# Exploring a nanobody interface with 4a-hydroxytetrahydrobiopterin dehydratase

The target was 4a-hydroxytetrahydrobiopterin dehydratase from *Thermogymnomonas acidicola*.

Target sequence: MRNVDLPGRDWVLVPERIRREFRFSSYEKAREFATRIAELAQKEGHHPDITLSYGRVTVELTTHDEMSVTEKDTGMARKIEELFRNMQQ

Starting nanobody, numbered sequentially along the chain: QVQLQESGGGLVQPGGSLRLSCAASGDISSVKRLGWYRQSPGKQRELVATIFSGGVIIHVYSVKGRFTISRENAKNAWYLQMNSLKPEDTGVYYCHALSNSGAESWGQGTQVTVSS

Computed backbone of the complex, before any changes:
């Protein structure tokens, strides 16, 4: 298991991955966020597992060929948090 | 403008599997994203899964672990593998494509019925 700095207390370390739920007041806002995460991930070349539910987006990150959490994961998580903060403004 | 046609729907028992296919009339390698939506009786059309041009996938929670979206650019096609089907998965399934220009294309729909 690699020693990595989690991006904050809202990210949970689970076996081989980190995970966070992002909550929204509407399905439309959650869907927009999920879409923007996907667009960011394509640009950065590192793909989260993105699950959409009513009013929520769950993001899981792992580095598959390492079968562990690496700085690719925590770096992407920080960018996703910045995206979330920008959408809350 | 790309034309889309679904296939693979049908009647299946709970716990069963179906594989939906979407055939496109043109090149899908450069579209922004491809997707599957469904419409249950009396409800609005909802997202099931989408795959972006670079391979990033979004699934809705209700199908996570059961449905898998995939694409074959060489065949101008994408798929929805549906496992562990439940009665609440019953509905009309539509394939969807969003071009880089923002134009949307929809298929005509294929019926999926999950009933004992």
């Amino acid at each position: 298991m690699r020693n990595v700095d989690l991006p904050g207390r809202d990210w949970v370390l689970v076996p081989e991955r980190i995970r966070r739920e992002f909550r929204f007041s509407s399905y439309e806002k959650a869907r927009e966020f999920a879409t923007r995460i996907a667009e960011l991930a394509q640009k950065e070349g590192h793909h989260p597992d993105i699950t959409l539910s009513y009013g929520r987006v769950t993001v899981e990150l792992t580095t598959h060929d390492e079968m562990s959490v690496t700085e690719k994961d925590t770096g992407m998580a920080r960018k996703i948090e910045e995206l979330f903060r920008n959408m809350q403004q | 403008q790309v034309q889309l046609q679904e296939s693979g729907g049908g009647l299946v028992q709970p716990g069963g599997s179906l594989r939906l296919s979407c055939a496109a009339s043109g090149d899908i390698s450069s579209v922004k994203r491809l997707g599957w939506y469904r419409q249950s009786p009396g409800k609005q059309r909802e997202l099931v899964a989408t795959i972006f041009s670079g391979g990033v996938i979004i699934h809705v929670y209700s199908v996570k672990g059961r449905f898998t979206i995939s694409r074959e650019n060489a065949k101008n096609a994408w798929y929805l593998q549906m496992n562990s089907l439940k009665p609440e998965d019953t509905g009309v399934y539509y394939c969807h494509a969003l071009s880089n220009s923002g134009a949307e294309s929809w298929g005509q729909g294929t019926q999926v019925t999950v009933s004992s």

All structures and binding effects described here were predicted from computer models, not measured.

## CDR1, CDR2 and the target helix

Step 1 combined Arg33→Thr, Phe52→Tyr and Ser53→Thr. The binder's Arg33 had sat near target Arg31, Phe52 had rested on target Thr35, Ala38 and Gln42, and Ser53 had made a backbone hydrogen bond to that glutamine. Once these substitutions were adopted, the binder was predicted to bind more tightly, and all were carried forward. Tyr52 lost Thr35, Thr53 only grazed Gln42, and Thr33 made no lasting contact. Relief of repulsion between the arginines may have outweighed those losses.

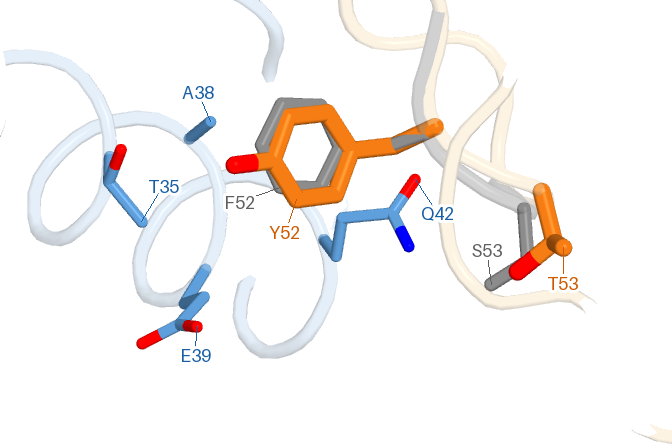
Phe52→Tyr and Ser53→Thr beside target Thr35, Ala38 and Gln42, with old side chains gray, new ones orange and target residues blue. Each close-up shows one of several predicted models, with close polar atoms joined by dashes; only those that persist from model to model count as bonds in the text.

Step 2 tried Val56→Tyr in CDR2, where the valine nestled among target Ala38, Ala41, Gln42 and His47. With tyrosine in place, the binder appeared in the model to fall far short of the best design so far. No reliable pose emerged, suggesting that the ring was too large for this hollow.

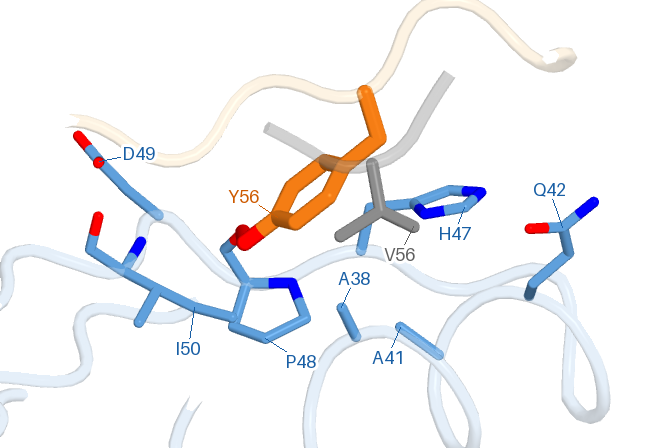
Val56→Tyr among target Ala38, Ala41, Gln42 and His47.

Step 3 paired Lys32→Arg with Tyr52→Glu. The lysine had formed a salt bridge with target Glu39, and the tyrosine had covered target Ala38 and Gln42. With both installed, the nanobody was expected to be a much poorer binder, and its placement became uncertain. Arginine preserved the charge, so the likelier culprit was an acid replacing a ring near Glu39.

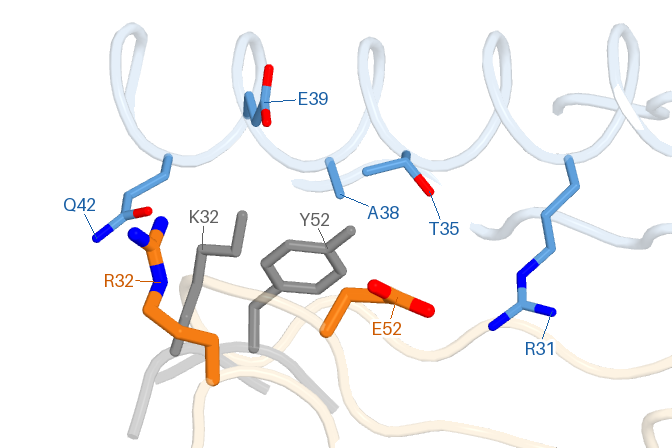
Lys32→Arg and Tyr52→Glu near target Ala38, Glu39 and Gln42.

Step 4 made Tyr52→His and Ile58→Leu. The binder's Tyr52 lay against target Ala38 and Gln42, and its Ile58 against target Ala34, Ala38 and Ile50. Predicted binding worsened sharply, with no convincing pose. Either a smaller, polar ring or a differently branched aliphatic side chain could have spoiled the fit.

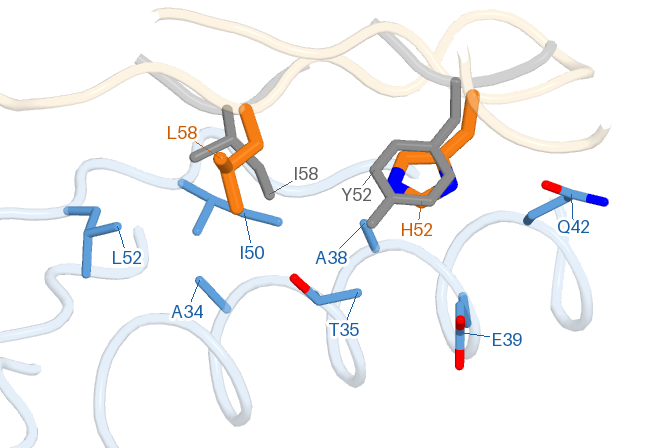
Tyr52→His and Ile58→Leu facing target Ala34, Ala38, Gln42 and Ile50.

Step 5 introduced Lys32→Ser, Tyr52→Phe and Val56→Ile, altering the binder's salt bridge to target Glu39 and its packing around target Ala38. Computed binding trailed that of the best design so far. Phe52 touched Thr35 and Ala38, and Ile56 kept valine's partners, but the salt bridge vanished, as did a backbone hydrogen bond from binder Gly55 to target Gln42. Those polar losses may explain the decline.

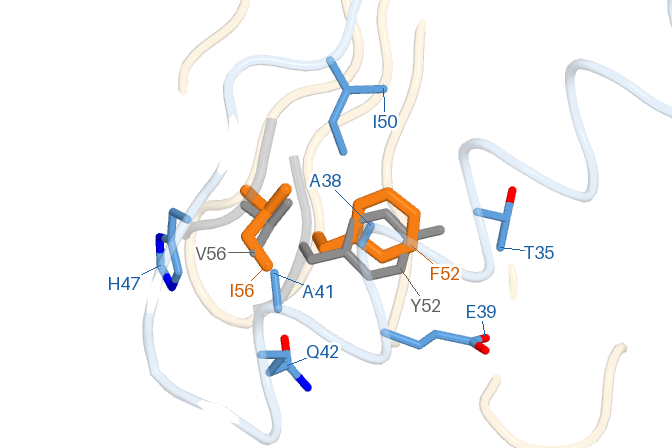
Val56→Ile and Tyr52→Phe near target Thr35, Ala38, Gln42 and His47.

## The CDR2 turn and the target's strand edge

Step 6 brought Tyr52→Phe and Ile58→Tyr to binder positions that both touched target Ala38, with Ile58 also reaching Ala34 and Ile50. The predicted outcome was a steep decline, and the complex could not be modelled confidently. Phenylalanine had docked well before, so crowding by Tyr58 seemed the likelier cause.

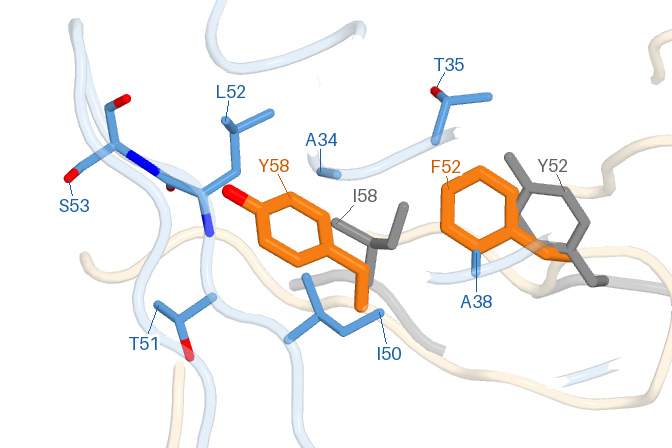
Ile58→Tyr and Tyr52→Phe laid onto the earlier pose, near target Ala34, Ala38 and Ile50.

Step 7 tested Gly54→Asn and His59→Tyr. Both binder residues had used their backbones, Gly54 bonding to target Gln42 and His59 pairing with the target strand at Ile50 and Leu52. Once changed, the binder was predicted to hold on far more loosely and had no dependable pose. Such bonds can survive side-chain changes, so the contacts left this unexplained.

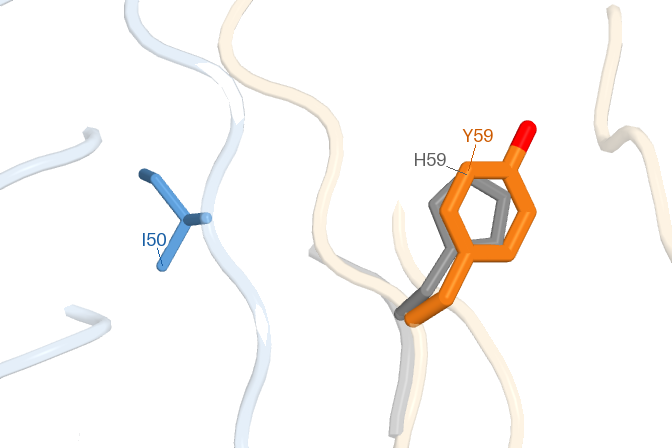
His59→Tyr laid onto the earlier pose, beside target Ile50.

Step 8 joined Gly55→Ser with Val56→Thr. The glycine's backbone had bonded to target Gln42, while the valine filled the hollow by target Ala41 and His47. With these in place, the modelled binder greatly underperformed the best design so far and found no clear docking position. Serine may have strained a turn suited to glycine, while threonine put a hydroxyl into nonpolar packing.

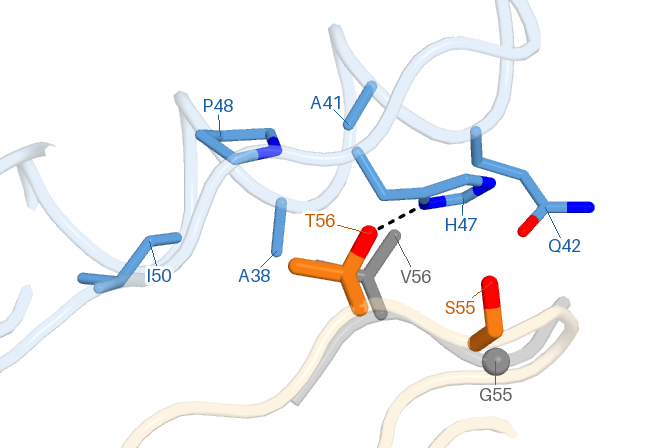
Gly55→Ser and Val56→Thr near target Ala41, Gln42 and His47.

Step 9 applied Tyr52→Phe and Thr53→Ser, restoring the starting residues. Tyr52 had leaned on target Ala38 and Gln42, and Thr53 had only brushed Gln42. With the pair installed, the nanobody was predicted to be a superior binder and became the best design so far. Phe52 regained target Thr35, and Ser53 its backbone bond to Gln42. Only Arg33→Thr now differed from the start, pointing to it as the source of the gain in step 1.

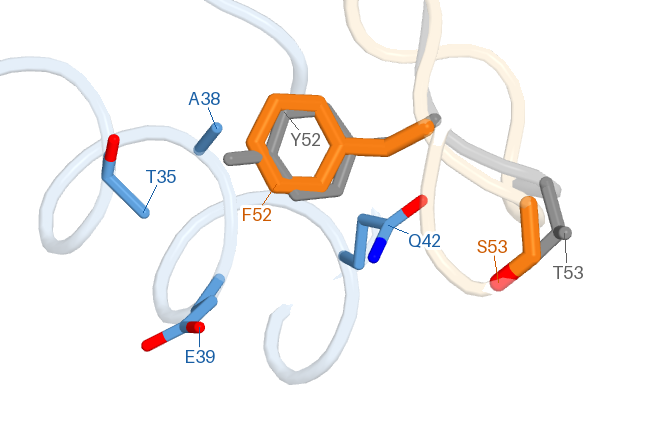
Tyr52→Phe and Thr53→Ser beside target Thr35, Ala38 and Gln42.

Step 10 grouped Ser53→Ala, Gly55→Ser and Ile57→Leu. The binder's Ser53 bonded to target Gln42 through its backbone, Gly55 now just skimmed Gln42 and His47, and Ile57 grazed target Ile50. Computed binding deteriorated greatly, leaving no trustworthy pose. With so little direct packing at stake, a disturbed loop shape was a plausible cause.

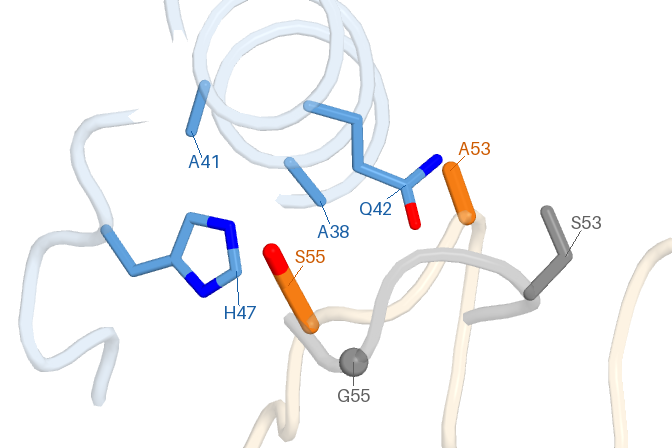
Gly55→Ser and Ser53→Ala laid onto the earlier pose, near target Gln42 and His47.

Step 11 made Gly54→Ala, Gly55→Ser and Ile58→Tyr. The binder's glycines lay by target Gln42, and its isoleucine pressed on target Ala34 and Ile50. Predicted binding lagged far behind the best design so far, and docking was unresolved. Ser55 and Tyr58 had each appeared in poor variants already, so alanine could not be singled out.

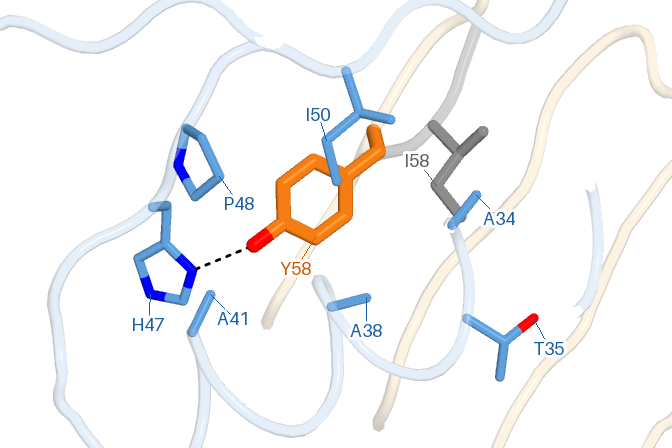
Ile58→Tyr near target Ala34, Ala38 and Ile50.

## CDR3 and the contacts around target Gln42

Step 12 changed one CDR3 residue, Ser99→Thr, where the serine had no persistent target contact. The predicted outcome was essentially no change, and the substitution was not kept. Threonine did not engage the target either, which probably explained the indifference.

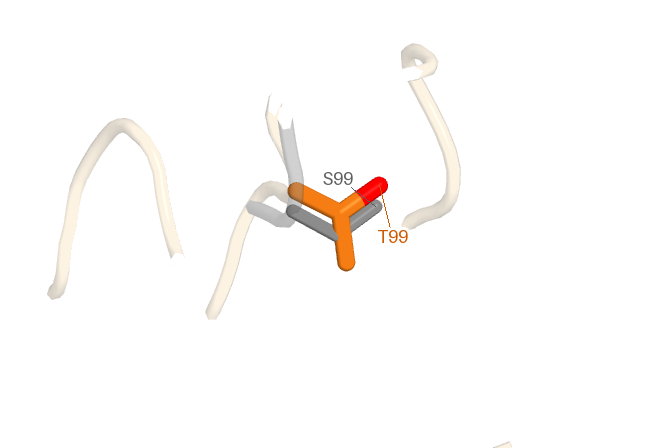
Ser99→Thr, with no target residue close enough to draw.

Step 13 combined Phe52→Leu and Gly54→Pro. The binder's ring had spanned target Thr35, Ala38 and Gln42, and the glycine's backbone had bonded to Gln42. Once these were adopted, the binder was expected to bind much more weakly, and no credible pose remained. Leucine offers less flat surface, and proline restricts the backbone and lacks an amide hydrogen; either could have mattered.

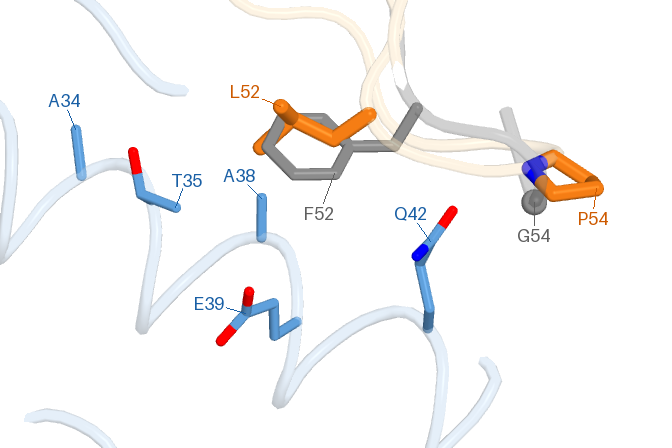
Phe52→Leu and Gly54→Pro laid onto the earlier pose, near target Thr35, Ala38 and Gln42.

Step 14 tried Gly54→Leu alone, at a binder position that had offered target Gln42 only a backbone hydrogen bond. With leucine in place, the binder was predicted to outbind the best design so far, and replaced it. Leu54 kept that bond and packed against the glutamine, while binder Ser53 gained a further hydrogen bond to it. The leucine probably helped by covering Gln42 and steadying these polar contacts.

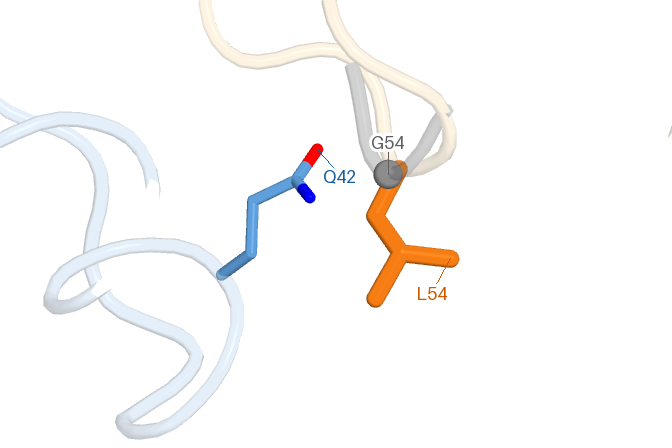
Gly54→Leu beside target Gln42.

Step 15 paired Phe52→Gly with Ile58→Leu. Together, the old binder side chains had covered target Ala34, Thr35, Ala38, Gln42 and Ile50. With both substitutions installed, the nanobody was computed to be a far inferior binder, lacking a settled pose. Removing the ring presumably left a gap over the helix, though Leu58 may have contributed.

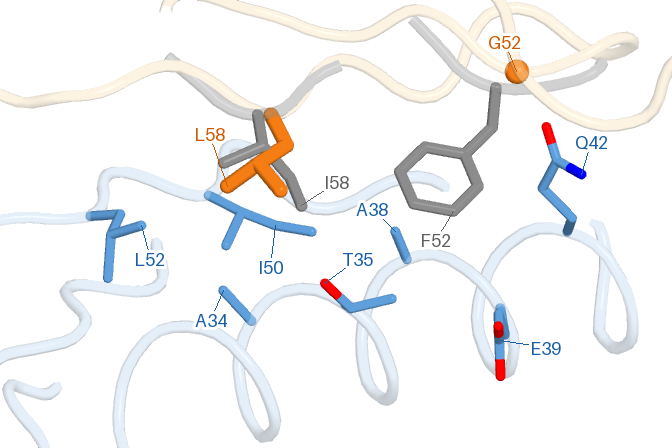
Phe52→Gly and Ile58→Leu facing target Ala34, Thr35, Ala38 and Ile50.

## The polar rim and the strand pairing

Step 16 introduced Lys32→His, Ser53→Trp and His59→Ala. The binder's Lys32 had paired with target Glu39, Ser53 had bonded to target Gln42, and His59, besides its strand pairing, now touched and hydrogen-bonded to target Thr51. Predicted binding worsened. His32 made a hydrogen bond in place of the salt bridge, Trp53 merely packed on Gln42, and Ala59 kept only the backbone pairing. Several weakened polar contacts probably added up.

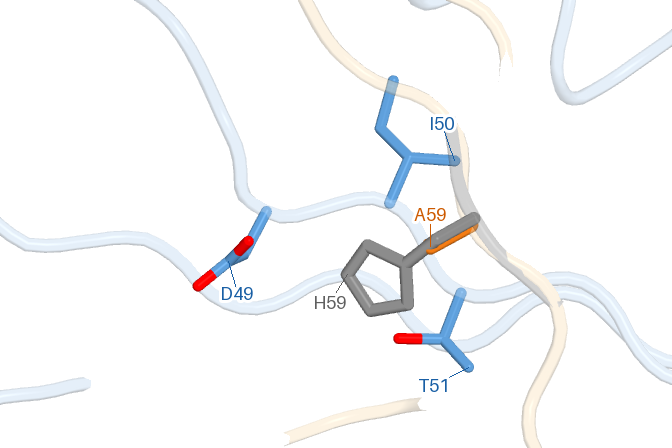
His59→Ala beside target Asp49, Ile50 and Thr51.

Step 17 made Leu54→Gly, Val56→Thr and Asn100→Leu. The binder's Leu54 had covered target Gln42, Val56 had filled the adjacent hollow, and Asn100 had no steady partner. Modelled binding fell below that of the best design so far. Gly54 retained only its backbone bond, and Leu100 stayed unengaged. Thr56 hydrogen-bonded to target His47 but packed only on Ala38, so lost packing was the likely cost.

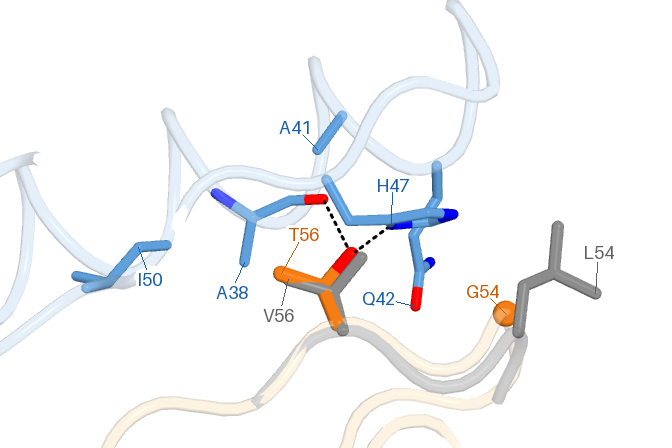
Val56→Thr and Leu54→Gly near target Ala38, Gln42 and His47.

Step 18 brought Ser53→Thr, Leu54→Gln and His59→Ser. The first two binder positions had gripped target Gln42, while His59 had met target Ile50, Thr51 and Leu52. The predicted outcome was about the same, and the best design so far stayed. Thr53 lost the extra bond to Gln42 and Ser59 lost Thr51, but the backbone bonds survived and Gln54 still packed on Gln42, which apparently sufficed.

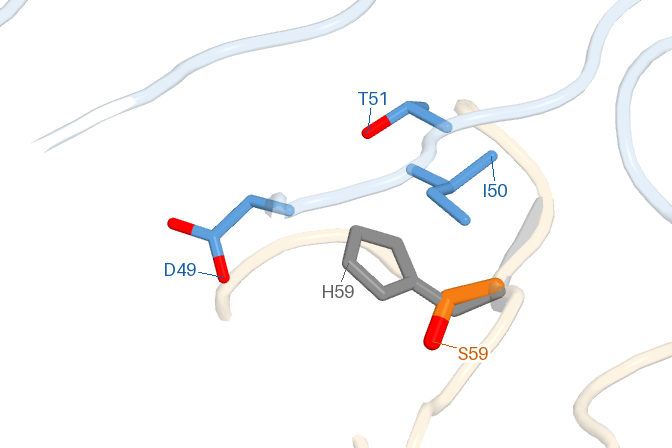
His59→Ser beside target Asp49, Ile50 and Thr51.

Step 19 coupled Leu54→Gly, at the binder's contact with target Gln42, with Asn100→Ser, where asparagine had no steady contact. Once both were adopted, the binder was predicted to bind more loosely. Ser100 stayed unengaged, while the packing at position 54 and Ser53's extra hydrogen bond disappeared. This mirrored step 14 and supported the leucine's role.

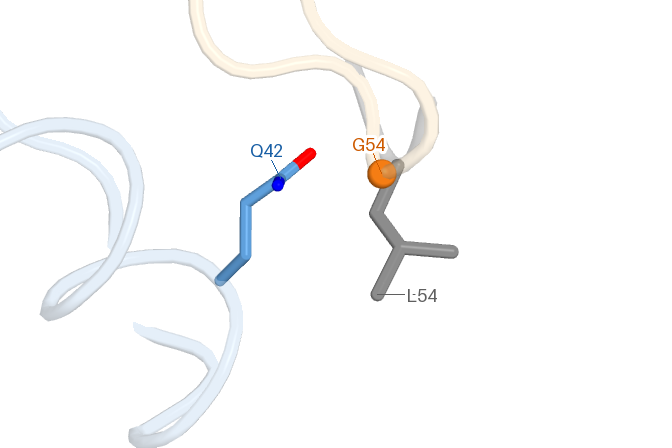
Leu54→Gly beside target Gln42.

## What the target wants

The best design overall came from step 14. It carried Arg33→Thr and Gly54→Leu, had a confidently modelled interface, and was predicted to bind far better than the starting nanobody.

Final sequence: QVQLQESGGGLVQPGGSLRLSCAASGDISSVKTLGWYRQSPGKQRELVATIFSLGVIIHVYSVKGRFTISRENAKNAWYLQMNSLKPEDTGVYYCHALSNSGAESWGQGTQVTVSS

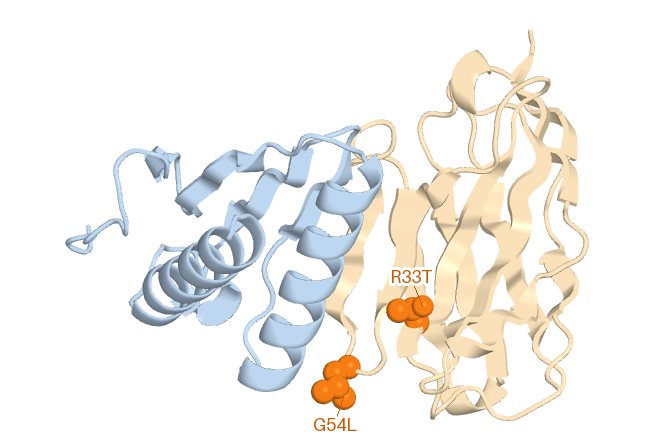
The final complex, with the target pale blue, the binder pale orange and side chains that differ from the start as orange spheres.

The predictions favored a binder whose CDR2 fitted closely against the target helix: an aromatic ring at 52, preferably phenylalanine, a compact valine at 56 and isoleucine at 58. Around target Gln42, they favored Ser53 for hydrogen bonding and a side chain at 54 able to pack on it, leucine or possibly glutamine.

Binder positions 59 and 61 paired with the target strand through their backbones, and 59 appeared to tolerate serine. Binder Lys32 and Lys64 formed salt bridges with target Glu39 and Glu60, while framework Tyr37 and Leu47 met target Arg31. The framework contacts were never varied, and the CDR3 positions tried stayed clear of the target.

The models argued against arginine at binder position 33, near target Arg31, and against tyrosine at 56. Replacing Gly55, Ile58 or Lys32, or putting anything but phenylalanine or tyrosine at 52, also accompanied weaker predicted binding every time, although always alongside other substitutions.